# Substitutions in a minibinder modelled against a tick erythroferrone-like protein

Target (Rhipicephalinae erythroferrone-like protein, possibly a single domain): MFRAPLSGLYLFFATAFATRPTSARALRKQLETSANDASLLVCVNARCQKNLSLRTTSEFSDGEYTMSLAVNGPLMLRAGQVVSLWFHNRTPYQITIHEGSQFSGFLVGL

Starting binder (83 residues): DSKTENSYTLKSPYKYDGMDVVLTVNKESKNKYYVGIYLEDKDGKRELLENMLVLTPKDVDLDIDDVIEYAEEVFDEVVEELN

Predicted starting complex, target first:
């Protein structure tokens, strides 16, 4: 669990590994204008706006069926705030998350 | 448009290619939500556009209303991109 026991600056680390099917189960070929990326986010009280979250984004390269995402950085938290991990799939594929549960954080200063 | 303790569904007032654009939010466990954004045809068949998996570490219970709030922001962006 990450609920901040004290107000202050915290450092967070999160990783996720994602795979897509090797056969094309893409939503629609006609939606080529859709985003083709996925993001890993660390959000405060489910607020994932850019000033309230850590985010990293990656895309599948042509011919690749896996991607890895790692996000780390500081968040200012007040005592009692909760941190959650979000994986946002904007690719046209059904994605499986294999190791997205690795998540840590610690207080570095007030 | 429907909501329970563990689920939420919203349809856009705008269609894309004759299909509904639909948001779902489902609490799958105390630590896990699944958010889906779909195109739904007249027969109710859904095609996935985007999804989000939301996890909390350990036994933290995240309120579905907080998940819905951000999910709706993402949904509005998707609908806008589809025109």
């Amino acid at each position: 669990m990450f609920r901040a026991p004290l107000s202050g600056l915290y450092l967070f680390f999160a990783t996720a590994f994602a795979t897509r099917p090797t056969s094309a189960r893409a939503l629609r070929k006609q939606l080529e204008t859709s985003a083709n990326d996925a993001s890993l986010l660390v959000c405060v009280n489910a607020r994932c706006q850019k000033n309230l979250s850590l985010r990293t984004t990656s895309e599948f390269s042509d011919g690749e069926y896996t991607m890895s995402l790692a996000v780390n950085g500081p968040l200012m938290l007040r005592a009692g705030q909760v941190v959650s991990l979000w994986f946002h799939n904007r690719t046209p594929y059904q994605i499986t998350i294999h190791e997205g549960s690795q998540f840590s954080g610690f207080l570095v200063g007030l | 448009d429907s909501k329970t303790e563990n689920s939420y569904t919203l349809k856009s007032p705008y269609k894309y290619d004759g299909m509904d654009v639909v948001l779902t939010v489902n609490k799958e466990s105390k630590n896990k939500y699944y958010v889906g954004i779909y195109l739904e045809d007249k027969d109710g068949k859904r095609e996935l556009l985007e999804n989000m998996l939301v996890l909390t570490p350990k036994d933290v219970d995240l309120d579905i209303d907080d998940v819905i709030e951000y999910a709706e922001e993402v949904f509005d962006e998707v609908v806008e991109e589809l025109n």

In the starting model, the binder's fifth strand paired with a target strand, with backbone hydrogen bonds from binder Asn51, Leu53 and Leu55 to target Asn89, Phe87 and Leu85, respectively. Binder Met52, Val54, Val67 and Tyr70, the last two on the helix, gathered around target Trp86. The binder's intervening loop met target Met1, Phe2, Ala46 and Val82.

All structures and binding outcomes here were estimated computationally, and none was measured. Each step modified the incumbent, the best design up to that point, and was compared with it. Substitutions always refer to the binder.

## 1. p.Tyr16Met and p.Val54Phe

Predicted binding deteriorated sharply after p.Tyr16Met and p.Val54Phe. Loop residue Tyr16 had rested on target Leu31, and strand residue Val54 on target Trp86. The variant could not be placed reliably. A phenyl ring may have crowded Trp86, but neither substitution was tested alone.

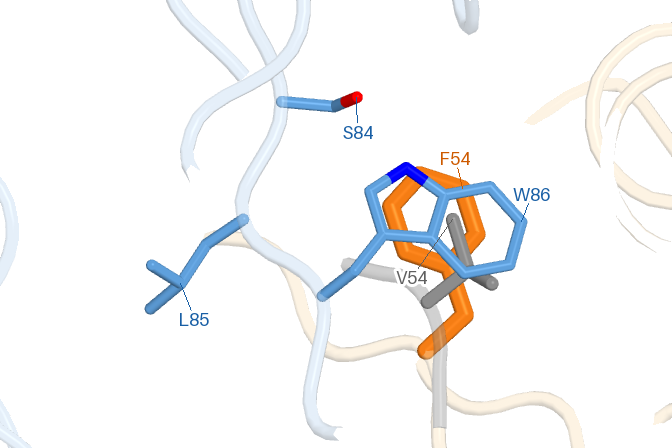
Binder p.Val54Phe beside target Ser84, Leu85 and Trp86, with the old side chain gray, the new one orange and target residues blue. In every panel, a dashed line is a polar contact in that particular model; the text follows the consensus of the predictions, so the two can differ.

## 2. p.Glu47Asp and p.Glu50Ala

The variant carrying p.Glu47Asp and p.Glu50Ala was predicted to bind far more weakly than the incumbent. On the fifth strand, Glu47 had only grazed target Leu27, whereas Glu50 had hydrogen-bonded to target His88 and lain against Arg90. No dependable complex emerged. Alanine cannot make that side-chain bond, so position 50 was the likelier cause.

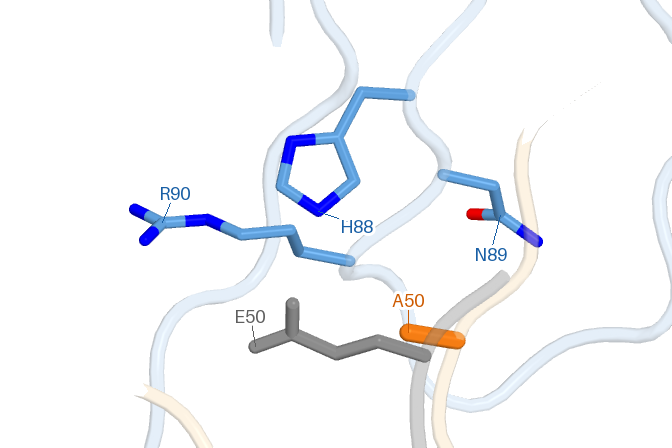
Binder p.Glu50Ala with target His88, Asn89 and Arg90.

## 3. p.Asn51Ser and p.Met52Phe

In a word, the prediction for p.Asn51Ser with p.Met52Phe was worse. Ser51 kept the hydrogen bonds to target Asn89 but lost the packing, while Phe52 still met target Trp86 and His88. Binder Leu48 left target Leu27, and binder Val74 left His88. The rigid ring may have fitted less well than methionine.

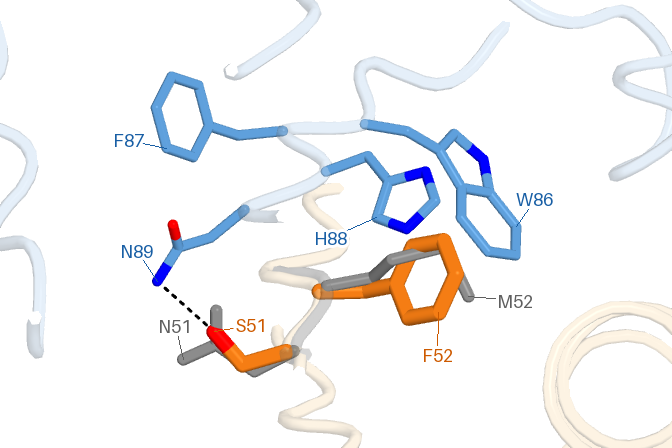
Binder p.Asn51Ser and p.Met52Phe with target Trp86, Phe87, His88 and Asn89.

## 4. p.Glu50Asn and p.Leu62Ser

The short version for p.Glu50Asn with p.Leu62Ser was much worse expected binding. The binding arrangement became uncertain. Asparagine shortened and neutralized the side chain facing target His88 and Arg90, while serine removed the hydrophobic loop residue lying on target Ala46. Either loss could have mattered.

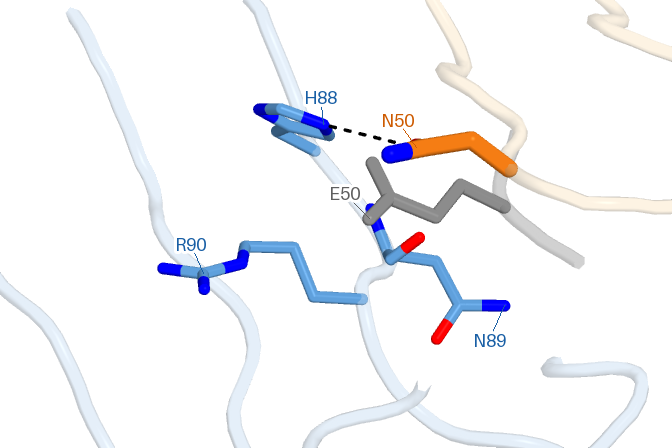
Binder p.Glu50Asn near target His88, Asn89 and Arg90.

## 5. p.Tyr16Lys and p.Tyr70Phe

With p.Tyr16Lys and p.Tyr70Phe, the binder was predicted to engage the target less readily. Lys16 gave up the contact with target Leu31 and found no lasting replacement. Phe70 stayed against target Cys48 and Trp86 but, lacking a hydroxyl, lost the hydrogen bond to target Arg55. The two effects could not be separated.

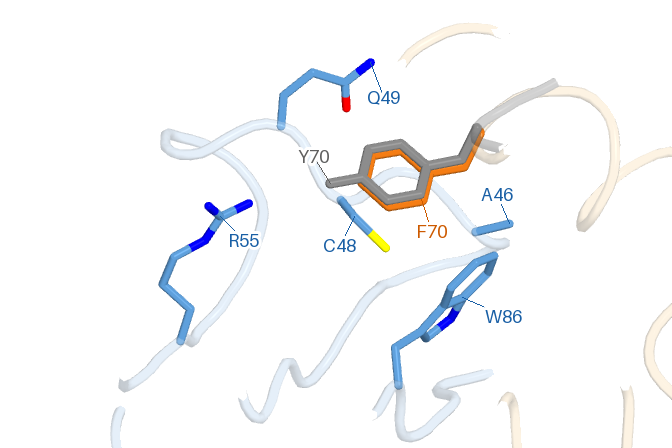
Binder p.Tyr70Phe with target Ala46, Cys48, Gln49, Arg55 and Trp86.

## 6. p.Glu47Gln and p.Met52Gln

Modelling of p.Glu47Gln with p.Met52Gln indicated severely impaired binding. No credible docking was obtained. Glu47 had been peripheral, but Met52 had covered target Trp86 and His88. A polar amide against those rings was plausibly the greater cost.

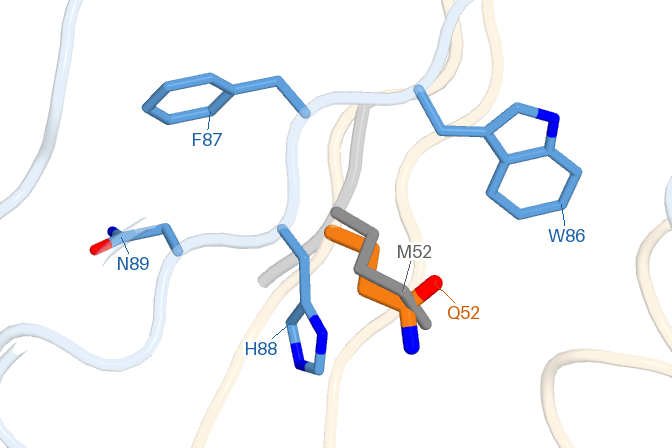
Binder p.Met52Gln with target Trp86, Phe87, His88 and Asn89.

## 7. p.Tyr70Glu

Predicted binding improved after p.Tyr70Glu, and this variant became the incumbent. Glu70 retained the packing against target Cys48 and Trp86 without the hydrogen bond to Arg55, so neither the aromatic ring nor that bond appeared essential. Binder Thr56 gained contact with target Ser84, while binder Val74 lost His88. A negative charge may have suited the nearby target arginines, although the contacts did not establish this.

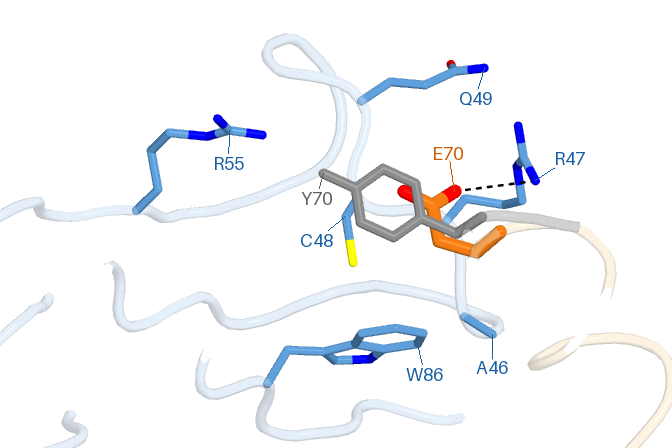
Binder p.Tyr70Glu with target Ala46, Arg47, Cys48, Gln49, Arg55 and Trp86.

## 8. p.Val60Phe

The p.Val60Phe variant was predicted to bind more weakly than the incumbent. Both side chains touched target Val82 from the binder's loop. The extra bulk brought no new partner, and the contacts left the decline unexplained.

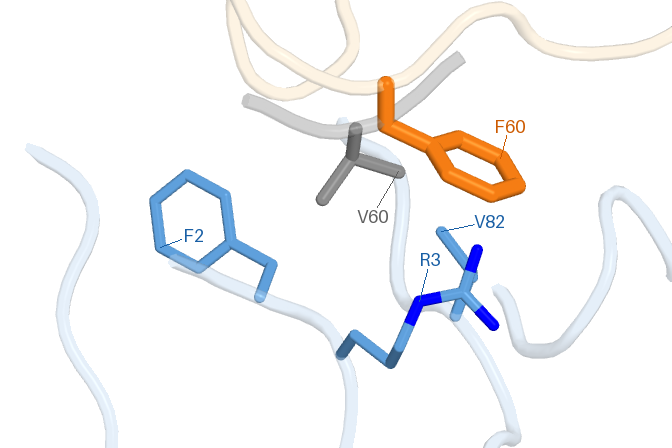
Binder p.Val60Phe with target Phe2, Arg3 and Val82.

## 9. p.Glu50Asp

Summed up briefly, the prediction for p.Glu50Asp was far worse. In the incumbent, Glu50 hydrogen-bonded to target His88 and both packed and formed a salt bridge with Arg90. Asp50 engaged only His88. Binder Tyr16, Glu47 and Leu48 also parted from target Leu31, Arg28 and Leu27, respectively. Aspartate has the same charge but one methylene fewer, suggesting that reach mattered, consistent with steps 2 and 4.

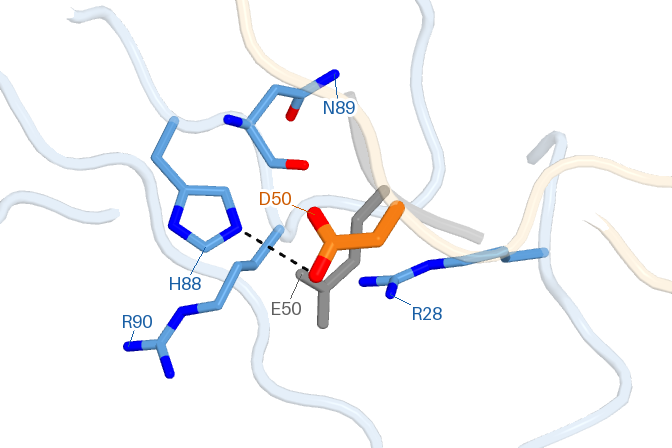
Binder p.Glu50Asp with target Arg28, His88, Asn89 and Arg90.

## 10. p.Leu48Gln and p.Met52Ile

The short version for p.Leu48Gln with p.Met52Ile was better expected binding, and both were carried forward. These strand positions kept their target partners, Leu27 for Gln48, and Trp86 and His88 for Ile52. Contacts with target Arg28, Ile97 and Ser84 lapsed elsewhere, so the gain was not evident from contacts. Isoleucine is hydrophobic and favors strands, which may have helped, but its effect was not isolated.

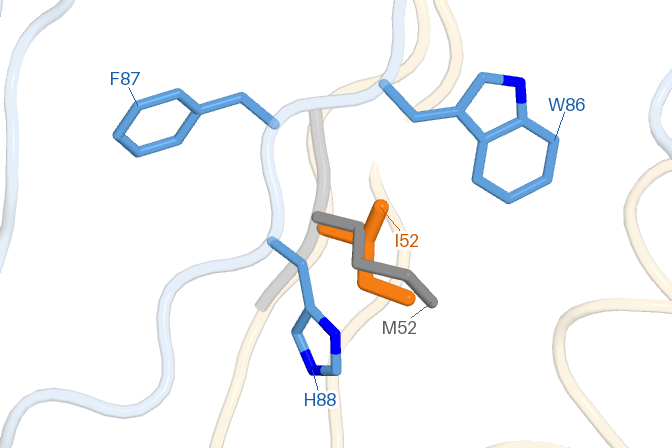
Binder p.Met52Ile with target Trp86, Phe87 and His88.

## 11. p.Pro57Ala and p.Val67Leu

With p.Pro57Ala and p.Val67Leu, the binder was predicted to engage the target more readily, and this variant became the incumbent. In the loop, Ala57 kept target Met1 but lost Phe2. On the helix, Val67 had by then only brushed target Ala46 and Trp86, whereas the longer Leu67 packed against Trp86.

Binder Leu62 gained target Ser84, and binder Glu70 gained packing with target Arg47 and a hydrogen bond to the Cys48 backbone. Binder Asn51 lost its side-chain bond to target Asn89. The helix may have seated more closely, through either substitution or both.

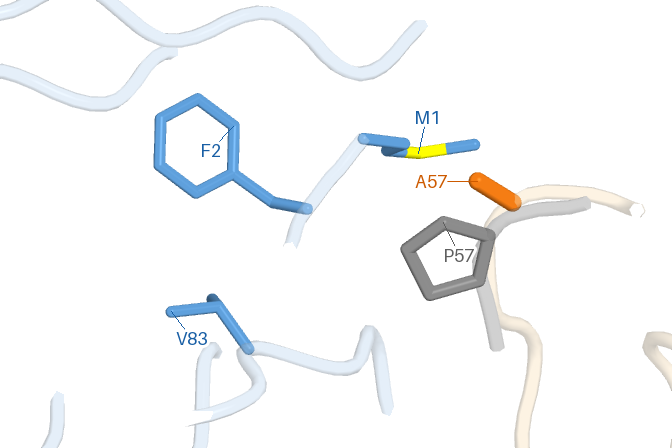
Binder p.Pro57Ala with target Met1, Phe2 and Val83.

## 12. p.Leu55Ala and p.Val60Thr

Modelling of p.Leu55Ala with p.Val60Thr indicated impaired binding. Ala55 preserved the backbone pairing with target Leu85, and Thr60 still touched target Val82. Binder Glu70 lost its Arg47 packing and Cys48 backbone bond. New salt bridges, from binder Asp66 and Glu81 to target Arg47 and Arg90, apparently did not compensate. Reduced hydrophobic bulk may have loosened the strand end and loop.

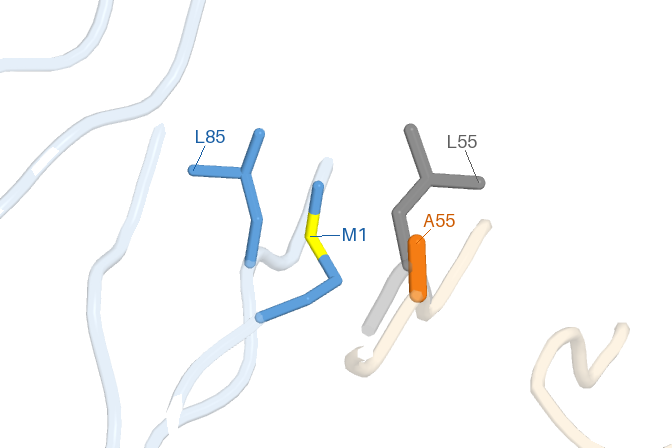
Binder p.Leu55Ala with target Met1 and Leu85.

## 13. p.Asn51Ser and p.Ile64Phe

Predicted binding remained comparable after p.Asn51Ser and p.Ile64Phe, and the incumbent stood. Ser51 kept the backbone pairing with target Asn89 and traded packing for another hydrogen bond. Helix position 64 made no persistent target contact either way. Binder Gln48 bonded to the target Tyr93 backbone, and target Arg47 gained binder Asp66 as a partner while losing Glu73. These exchanges may have balanced out.

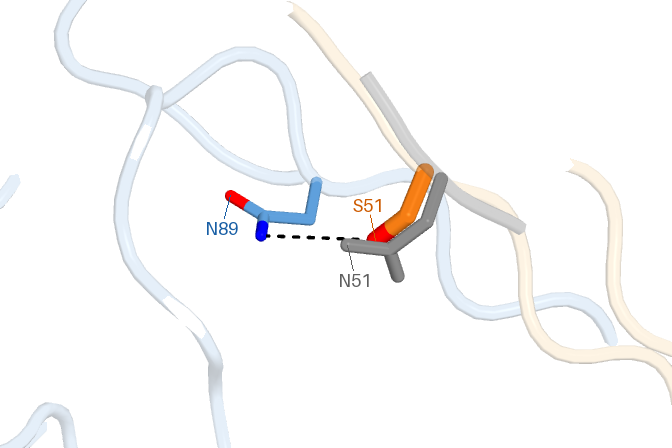
Binder p.Asn51Ser beside target Asn89.

## 14. p.Tyr33Ile

The p.Tyr33Ile variant was predicted to bind more weakly than the incumbent. Neither side chain at this fourth-strand position steadily touched the target. Nevertheless, binder Leu62 lost target Ala46 and Ser84, while binder Leu49 and Leu67 gained target Arg28 and Ala46, respectively. The effect was presumably indirect, perhaps through the binder's internal packing.

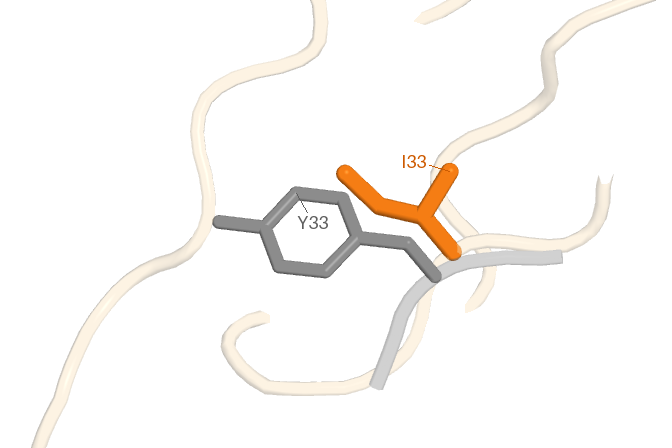
Binder p.Tyr33Ile, with no target residue close enough to be drawn.

## 15. p.Lys27Arg and p.Asn51Ser

In a word, the prediction for p.Lys27Arg with p.Asn51Ser was neutral, and neither was retained. Third-strand position 27 stayed out of regular contact with the target. Ser51, Gln48 and Asp66 behaved as in step 13, while binder Glu70 and Glu73 lost their salt bridges to target Arg47. Serine's repeated tolerance suggested that phenylalanine had been the liability in step 3, although the background differed.

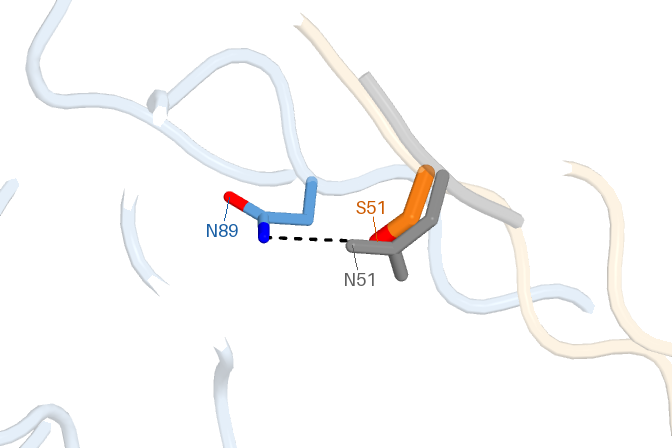
Binder p.Asn51Ser with target Asn89.

## 16. p.Glu47Gln and p.Asn51Tyr

The short version for p.Glu47Gln with p.Asn51Tyr was worse expected binding. Position 47 remained marginal, skimming target Arg28 instead of Leu27. Tyr51 kept the contacts with target Asn89 and added a hydrogen bond to the Ile95 backbone. Target Arg47 again exchanged binder Glu70 and Glu73 for Asp66 in its salt bridges. Because that exchange accompanied no decline in step 15, the contacts offered no clear explanation.

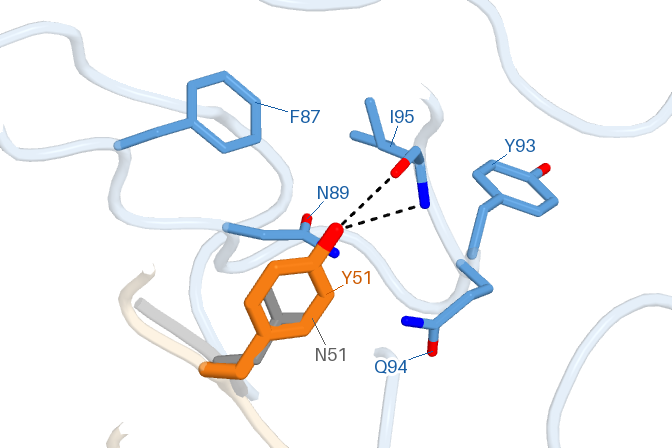
Binder p.Asn51Tyr with target Phe87, Asn89, Tyr93, Gln94 and Ile95.

## 17. p.Glu69Arg and p.Glu70Gln

With p.Glu69Arg and p.Glu70Gln, the binder was predicted to engage the target far less readily. Both helix glutamates had formed salt bridges with target Arg47, and Glu70 had also packed against Arg47 and Trp86 and bonded to the Cys48 backbone. The variant yielded no trustworthy complex. Reversing one charge and removing its neighbor probably disfavored the approach of Arg47.

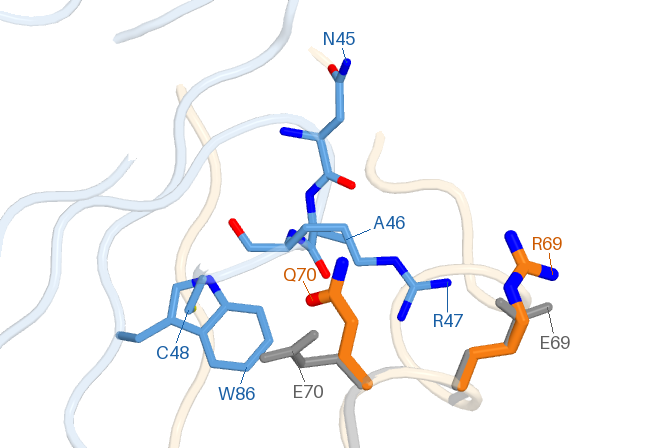
Binder p.Glu69Arg and p.Glu70Gln, laid onto the earlier design's pose, with target Asn45, Ala46, Arg47, Cys48 and Trp86.

## Final design and target preferences

The best design overall came from step 11 and carried p.Leu48Gln, p.Met52Ile, p.Pro57Ala, p.Val67Leu and p.Tyr70Glu. Its interface was modelled with confidence, and its predicted binding was far better than that of the starting binder.

Final binder: DSKTENSYTLKSPYKYDGMDVVLTVNKESKNKYYVGIYLEDKDGKREQLENILVLTAKDVDLDIDDLIEEAEEVFDEVVEELN

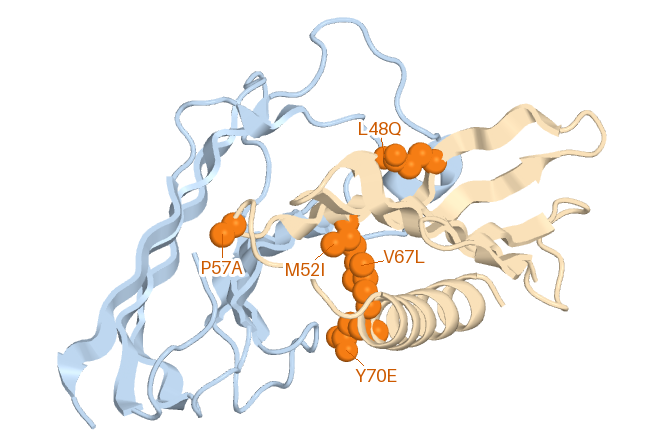
The whole final complex, with the target pale blue, the binder pale orange and side chains differing from the start as orange spheres.

The predictions favored a binder strand paired with target Leu85, Phe87 and Asn89 through positions 55, 53 and 51, with asparagine or serine acceptable at 51. Around target Trp86, they favored aliphatic side chains, namely Ile52, Val54 and Leu67. The clearest requirement was glutamate at binder position 50, long enough to reach both target His88 and Arg90. An acidic helix face of Glu69, Glu70 and Glu73 complemented target Arg47. At the edges, binder Gln48 hydrogen-bonded to target Gln94 in the final model, and binder Val60 and Leu62 covered target Val82, Ala46 and Ser84.

Single substitutions argued against shortening binder Glu50, enlarging Val60 to phenylalanine or replacing Tyr33 with isoleucine. With less certainty, because the changes came in pairs, the predictions also disfavored aromatic residues at binder positions 51, 52 and 54, a polar residue at 52, reduced hydrophobicity at 55, 60 and 62, and loss of negative charge opposite target Arg47.